# Shaping a nanobody against a CdiI immunity protein

A histidine on one of the target's helices, touched by two loops of the binder at once, is the landmark of this site. The target is a CdiI immunity protein domain-containing protein from Stenotrophomonas, and the binder is a 123-residue nanobody. All structures and binding outcomes here are computed rather than measured.

Target sequence: MDPGVSMDEDVNDYFDMIVGSLSLSFGYCLSQSEDLVREYYRKFTDPIFCSSIGMRVQDHDFFFHEGVLGMALRVQYYLVLKGSPRRDAFIDWRKEFMADGG

Starting nanobody: QLQLVETGGGLVKPGGSLRLSCVVSGFNIRLFLMAWVRQAPGKELEWVSTINAVLGIAYYEDSVRGRFTISTDNAKNTLYLQMSSLKPEDTAVYYCARANGYDSPNIEYFDPWGQGTQVTVSS

Predicted structure:
Amino acid sequence: MDPGVSMDEDVNDYFDMIVGSLSLSFGYCLSQSEDLVREYYRKFTDPIFCSSIGMRVQDHDFFFHEGVLGMALRVQYYLVLKGSPRRDAFIDWRKEFMADGG
Amino acid sequence: QLQLVETGGGLVKPGGSLRLSCVVSGFNIRLFLMAWVRQAPGKELEWVSTINAVLGIAYYEDSVRGRFTISTDNAKNTLYLQMSSLKPEDTAVYYCARANGYDSPNIEYFDPWGQGTQVTVSS
């Protein structure tokens, strides 16, 4: 899946895995997950949007360091659940999610 | 059950080489970043290397860059660390761990961990 910026095929496959992980974890159909991942990419790579919510802009290195499941969880937390932008809030939520098995 | 099993440690002379293996069961290494972390006697845990198994992008602590190579065999769900030009300072227990995707190299959030394999570099 191409998030709206031209990228090589290996990066597109990586984003496809994020989409699949989001669907598996939260029950969205693949097209819904694609829309969510694309919106996340657009917003969280935008320095104006990130500044408005007190977060650092996320680039490709961030996405690659976070990993497939980690990115899927961030999409759900920030975009769907409208979770707090405080760093510790996501970490606490993720710990509970991982401990409960979902 | 999540399980990481390291093998390949041993005694080697300075300048020697070893290859560590970490067989992973219970989760797919492609969904996470995978890491090697070491602990020398009486020292703190030290991050060594992390890999994105999907993209093959690897990250290294400065003291091992150029000497160590992290890799995966995704079909075998296995992580490797090829160590070359070993020095006495590399003596440690080496652990593989799953990175949970927040601030490499912040090992506080790695879970689960293997039991470790001893590497000793001595004449």

Numbering is sequential along each chain and follows no antibody scheme. The landmark, target His65, meets binder Leu33 in the CDR1 loop and Tyr59 in CDR2, while CDR3 reaches target Arg87, Ile91 and Arg94. Every swap is made in the binder, on the best design so far, called the parent.

## Design 1: Tyr109→Leu

Tyr109 in CDR3 rests against target Ile91. The leucine variant, set against the parent, is a weaker predicted binder. It yields no reliable bound structure, but the smaller side chain may cover this patch less well in the present loop.

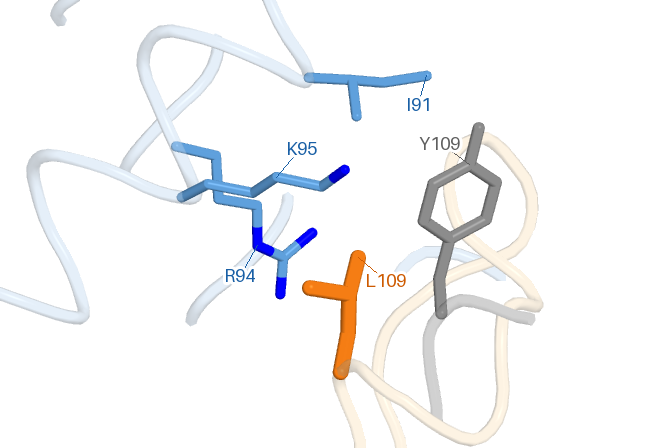
Tyr109→Leu near target Ile91, Arg94 and Lys95, with the old side chain gray, the new one orange and target residues blue. The close-ups each come from a single predicted structure, whose polar contacts are dashed; the description keeps to bonds found in a majority of the models.

## Design 2: Asn52→Asp

Asn52 in CDR2, which hydrogen-bonds to the backbone of target Phe64, becomes aspartate. The predicted outcome is a steep decline in binding. The pose is uncertain, though aspartate lacks the amide that can donate a hydrogen bond, which probably matters here.

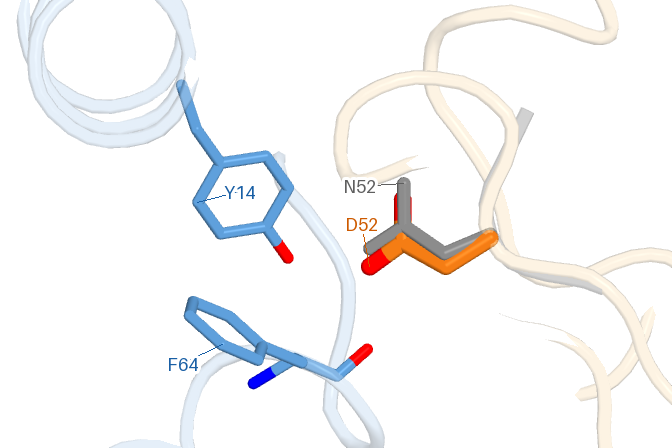
Asn52→Asp, laid onto the parent's pose, with target Tyr14 and Phe64.

## Design 3: Leu31→Ile and Phe32→Tyr

In CDR1, Leu31 touches target Val68 and shares a backbone hydrogen bond with target Leu69, while Phe32 lies against target Leu69 and Met98. Predicted affinity after both swaps stands about level with the parent's, and neither is kept.

Ile31 retains the backbone bond but shifts its packing to Leu69, and Tyr32 keeps the old ring's partners. Elsewhere, added packing on target His65 and Glu66 may be offset by binder Asp103 approaching the like-charged Glu66.

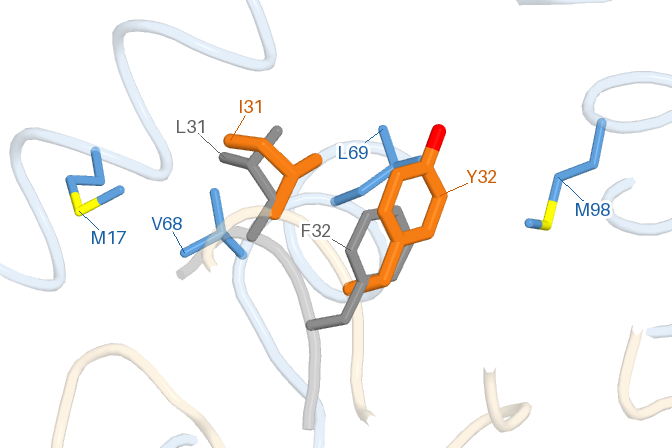
Leu31→Ile and Phe32→Tyr with target Met17, Val68, Leu69 and Met98.

## Design 4: Ile57→Met

Ile57 in CDR2 leans on target Phe64. With methionine, the nanobody likely ranks below the parent in predicted binding. Its placement is unclear; a compact, branched side chain may suit that ring better than a long, flexible one.

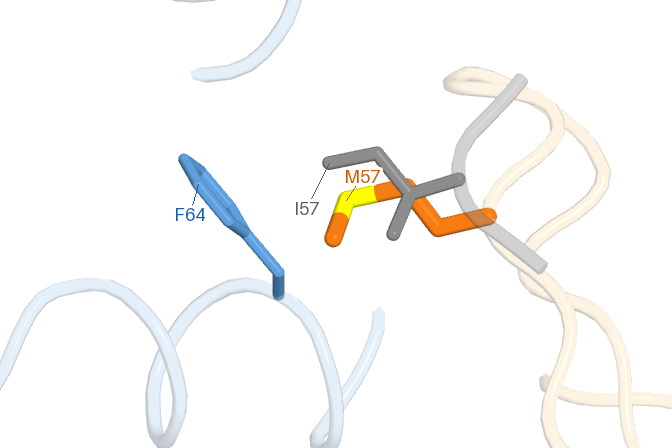
Ile57→Met beside target Phe64.

## Design 5: Arg30→Ser

Arg30 in CDR1 lies along target Met17. The serine variant is predicted to be a much weaker binder than the parent, and no dependable pose emerges. Arginine's long stem probably supplies nonpolar contact that serine is too short to make.

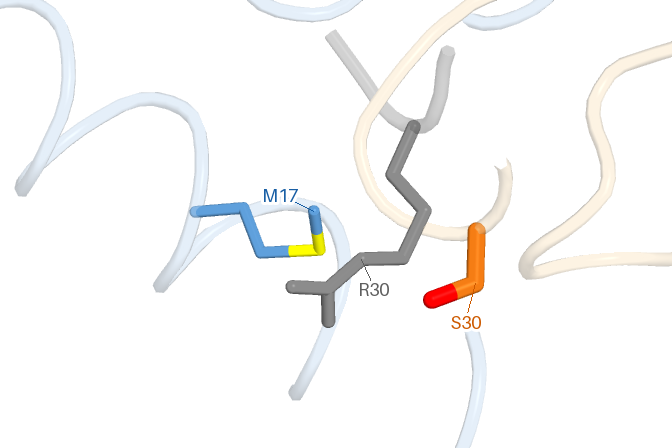
Arg30→Ser beside target Met17.

## Design 6: Tyr102→Phe and Ser104→Glu

In CDR3, Tyr102 grazes target Glu66 and Ser104 grazes target His65. The double variant, set against the parent, is a weaker predicted binder, with an unresolved pose. A new negative charge near Glu66 could be responsible, but the two effects cannot be separated.

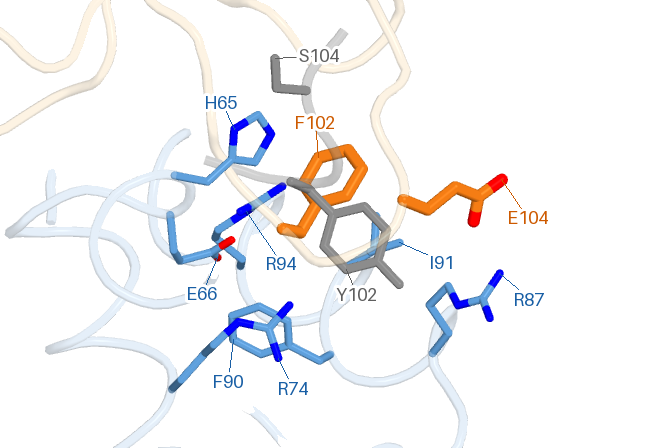
Tyr102→Phe and Ser104→Glu with target residues including His65, Glu66 and Arg87.

## Design 7: Tyr102→Pro

Tyr102, only lightly in contact with target Glu66, becomes proline. The predicted outcome is essentially no change in binding, so the parent stays. Pro102 meets target Phe62, and the tyrosine ring appears dispensable.

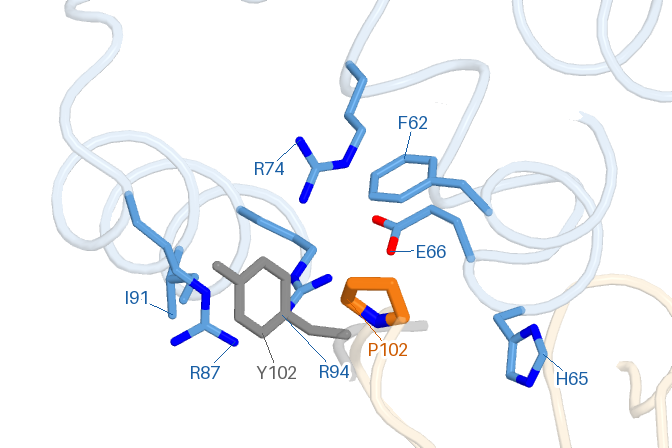
Tyr102→Pro with target residues including Phe62, His65 and Glu66.

## Design 8: Tyr59→Asn and Gly101→His

Tyr59 both presses against and hydrogen-bonds to target His65, while Gly101 in CDR3 skims target His65, Glu66 and Arg94. Predicted affinity after these swaps stands far below the parent's, with no trustworthy pose. Losing the tyrosine's contacts, crowding the glycine's position, or both could explain it.

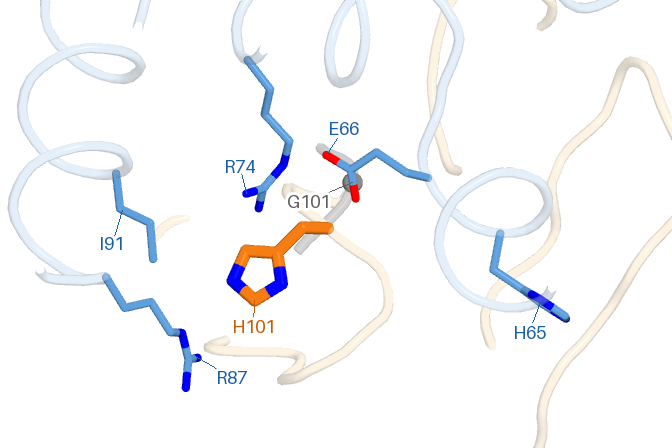
Gly101→His with target residues including His65, Glu66 and Arg87.

## Design 9: Leu33→Val

Leu33 sits against target His65. With valine, the nanobody is expected to rank below the parent as a binder. The new contacts are uncertain, but the shorter side chain may not reach the target.

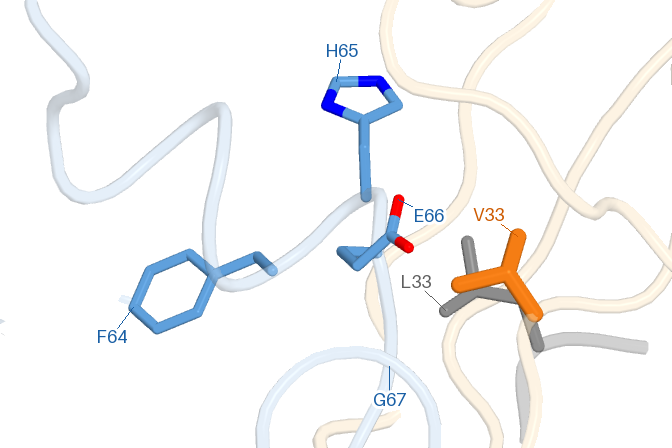
Leu33→Val with target Phe64, His65, Glu66 and Gly67.

## Design 10: Asn100→Val

Asn100 in CDR3 makes a backbone hydrogen bond to target Arg94. The valine variant is predicted to be a much stronger binder than the parent, and becomes the new parent.

Val100 nestles against target Leu69, Arg94 and Met98, suggesting that this spot prefers a nonpolar side chain to an amide. Binder Asp103 also gains a salt bridge to Arg94. These gains apparently outweigh the lost packing of binder Leu31 on target Val68 and binder Leu33 on target His65.

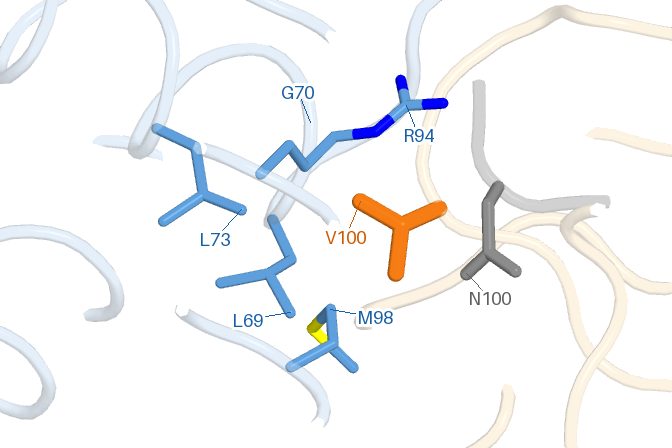
Asn100→Val with target Leu69, Gly70, Leu73, Arg94 and Met98.

## Design 11: Asp103→Tyr

Asp103 now forms salt bridges with target Arg87 and Arg94. The tyrosine variant, set against the parent, is a far weaker predicted binder and cannot be placed with confidence. A neutral ring presumably cannot replace the negative charge that pairs with these arginines.

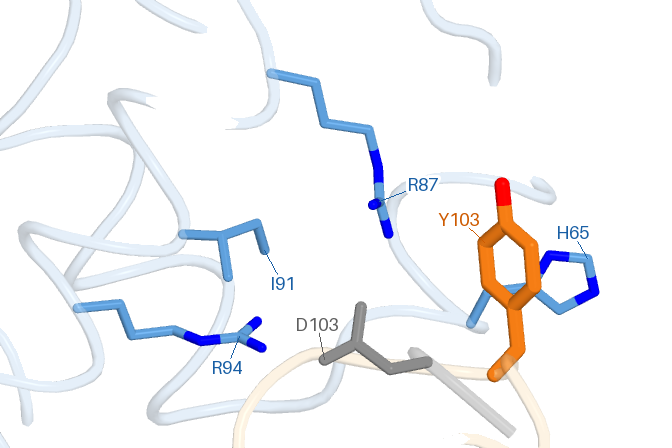
Asp103→Tyr, laid onto the parent's pose, with target His65, Arg87, Ile91 and Arg94.

## Design 12: Leu55→Tyr

Leu55 in CDR2, tucked against target Asp10, Tyr14 and Phe64, becomes tyrosine. The predicted outcome is a large decline in binding. No clear pose results, perhaps because the longer, rigid side chain does not fit beside the target's rings.

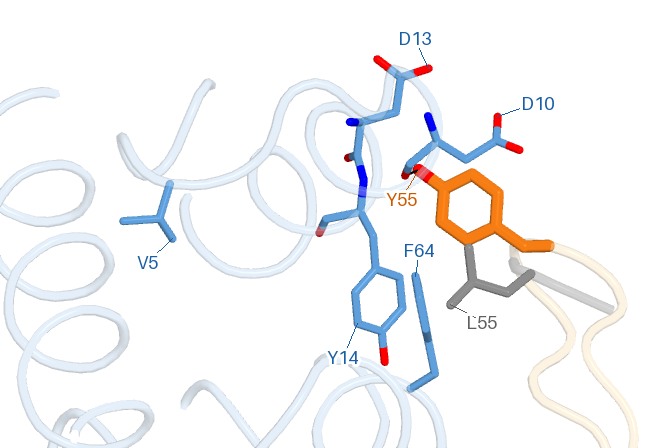
Leu55→Tyr with target residues including Asp10, Tyr14 and Phe64.

## Design 13: Gly101→Ala

Gly101 makes only glancing contact with target Glu66 and Arg94. Predicted affinity after the swap stands far below the parent's, and the bound structure is uncertain. Since only a methyl group is added, the loop may need either the clearance or the backbone angles that glycine allows.

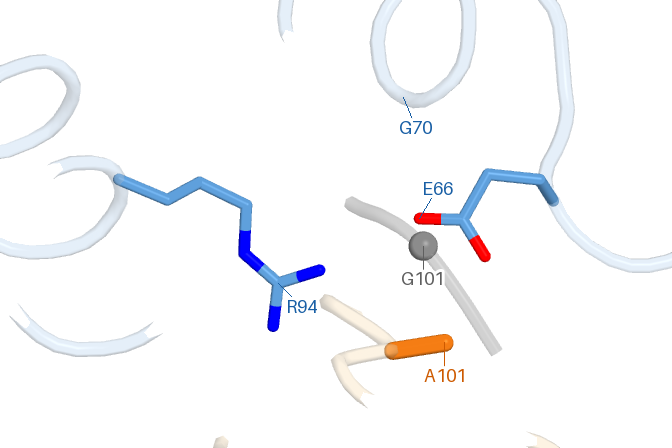
Gly101→Ala, laid onto the parent's pose, with target Glu66, Gly70 and Arg94.

## Design 14: Leu31→Met and Tyr102→Trp

In this parent, Leu31 has its backbone bond to target Leu69, while Tyr102 touches target His65 and makes a backbone hydrogen bond to target Glu66. With both swaps, the nanobody likely ranks above the parent in predicted binding, and both are carried forward.

Both positions keep those contacts. Met31 also reaches target Ser21 and Val68, Trp102 adds a backbone bond to target Arg87, and binder Phe32 gains contact with target Met98. Fuller packing may help, but neither swap can be credited alone.

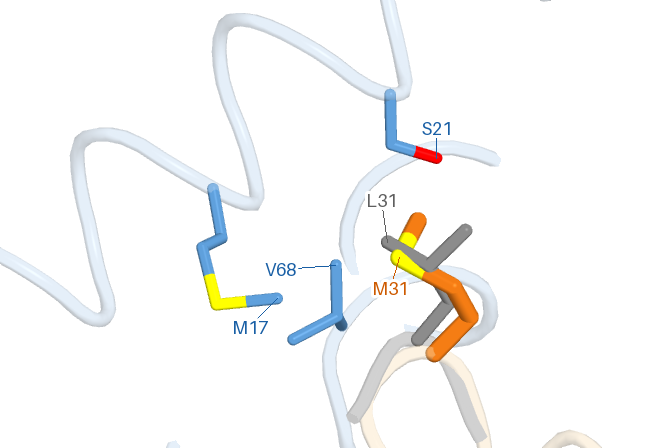
Leu31→Met with target Met17, Ser21 and Val68.

## Design 15: Ile57→Val and Trp102→His

Ile57 contacts target Phe64, and Trp102 engages target His65, Glu66 and Arg87. The double variant is about the same as the parent in predicted binding and is not kept.

Val57 moves to His65, His102 retains His65 and Glu66 but loses the Arg87 bond, and binder Phe32 parts from target Met98. Either these contacts matter little or the changes offset one another.

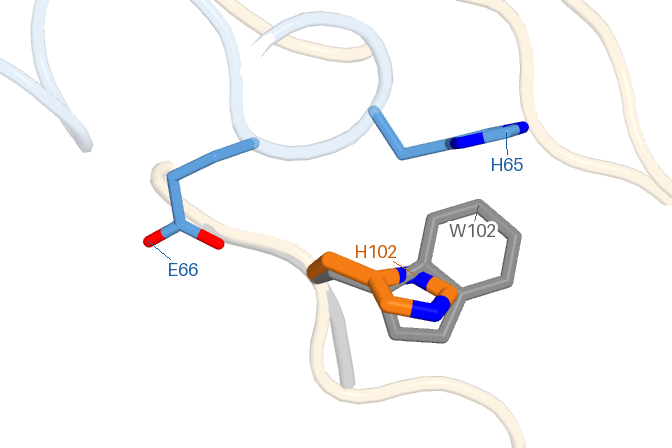
Trp102→His with target His65 and Glu66.

## Design 16: Tyr109→Leu

Tyr109 now lies against target Ile91 and Lys95. The leucine variant, set against the parent, is a stronger predicted binder and takes its place.

Leu109 keeps only Ile91, so the contacts do not explain the gain. The same swap was unfavorable in design 1, which suggests that the intervening swaps have changed what this position needs. A rejected swap can be worth retesting in a new parent.

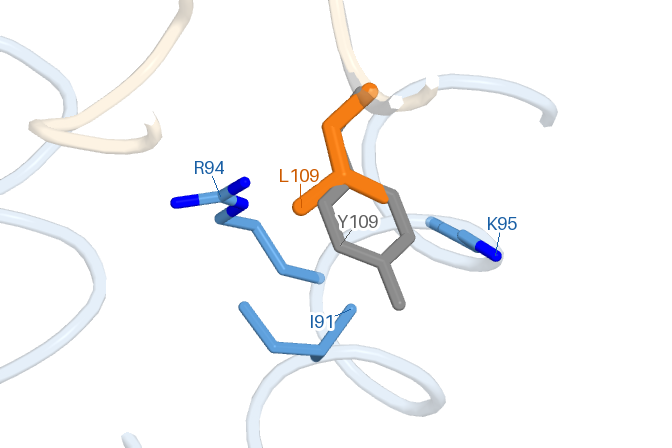
Tyr109→Leu with target Ile91, Arg94 and Lys95.

## Design 17: Leu55→Arg and Gly101→Thr

Leu55 rests on target Tyr14 and Phe64, while Gly101 just brushes target Glu66 and Arg94. The double variant is predicted to be a much weaker binder than the parent, with no settled pose. Either swap could be responsible, since larger residues were already unfavorable at each position separately.

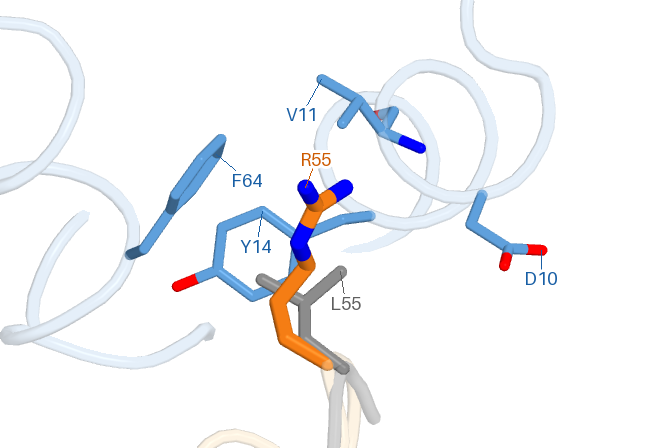
Leu55→Arg, laid onto the parent's pose, with target Asp10, Val11, Tyr14 and Phe64.

## What this target wants from a binder

The best overall is design 16, carrying Leu31→Met, Asn100→Val, Tyr102→Trp and Tyr109→Leu. It is predicted to bind far better than the starting nanobody, through a confidently modelled interface.

Final nanobody: QLQLVETGGGLVKPGGSLRLSCVVSGFNIRMFLMAWVRQAPGKELEWVSTINAVLGIAYYEDSVRGRFTISTDNAKNTLYLQMSSLKPEDTAVYYCARAVGWDSPNIELFDPWGQGTQVTVSS

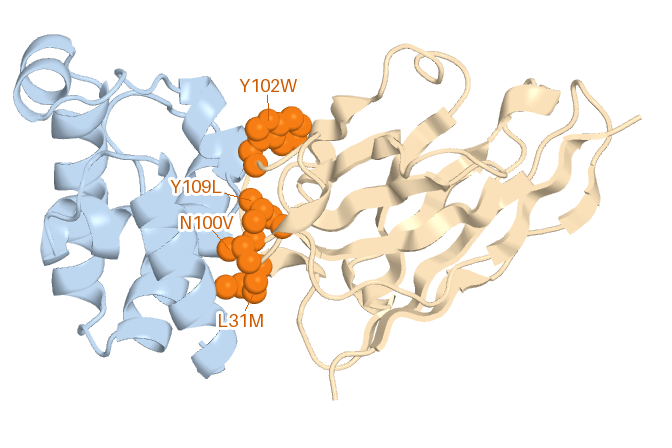
The final complex, with the target pale blue, the binder pale orange and side chains that differ from the start as orange spheres.

In CDR3, the predictions favor a compact hydrophobic residue at binder position 100 against target Leu69, Arg94 and Met98, glycine at 101, and a negative charge at 103 for target Arg87 and Arg94. Position 102 appears tolerant, and the preference for leucine at 109 depends on the rest of the binder.

In CDR1, they favor a long side chain at 30 for target Met17 and hydrophobic residues at 31 to 33. In CDR2, they favor asparagine at 52 for the backbone of target Phe64, with branched aliphatic residues at 55 and 57 around its ring. Binder Tyr59 holds target His65, though it is never tested alone.

The predictions argue against shortening binder residues 30 or 33, placing an acid at 52, enlarging 55 or 101, using methionine at 57, and giving up the charge at 103.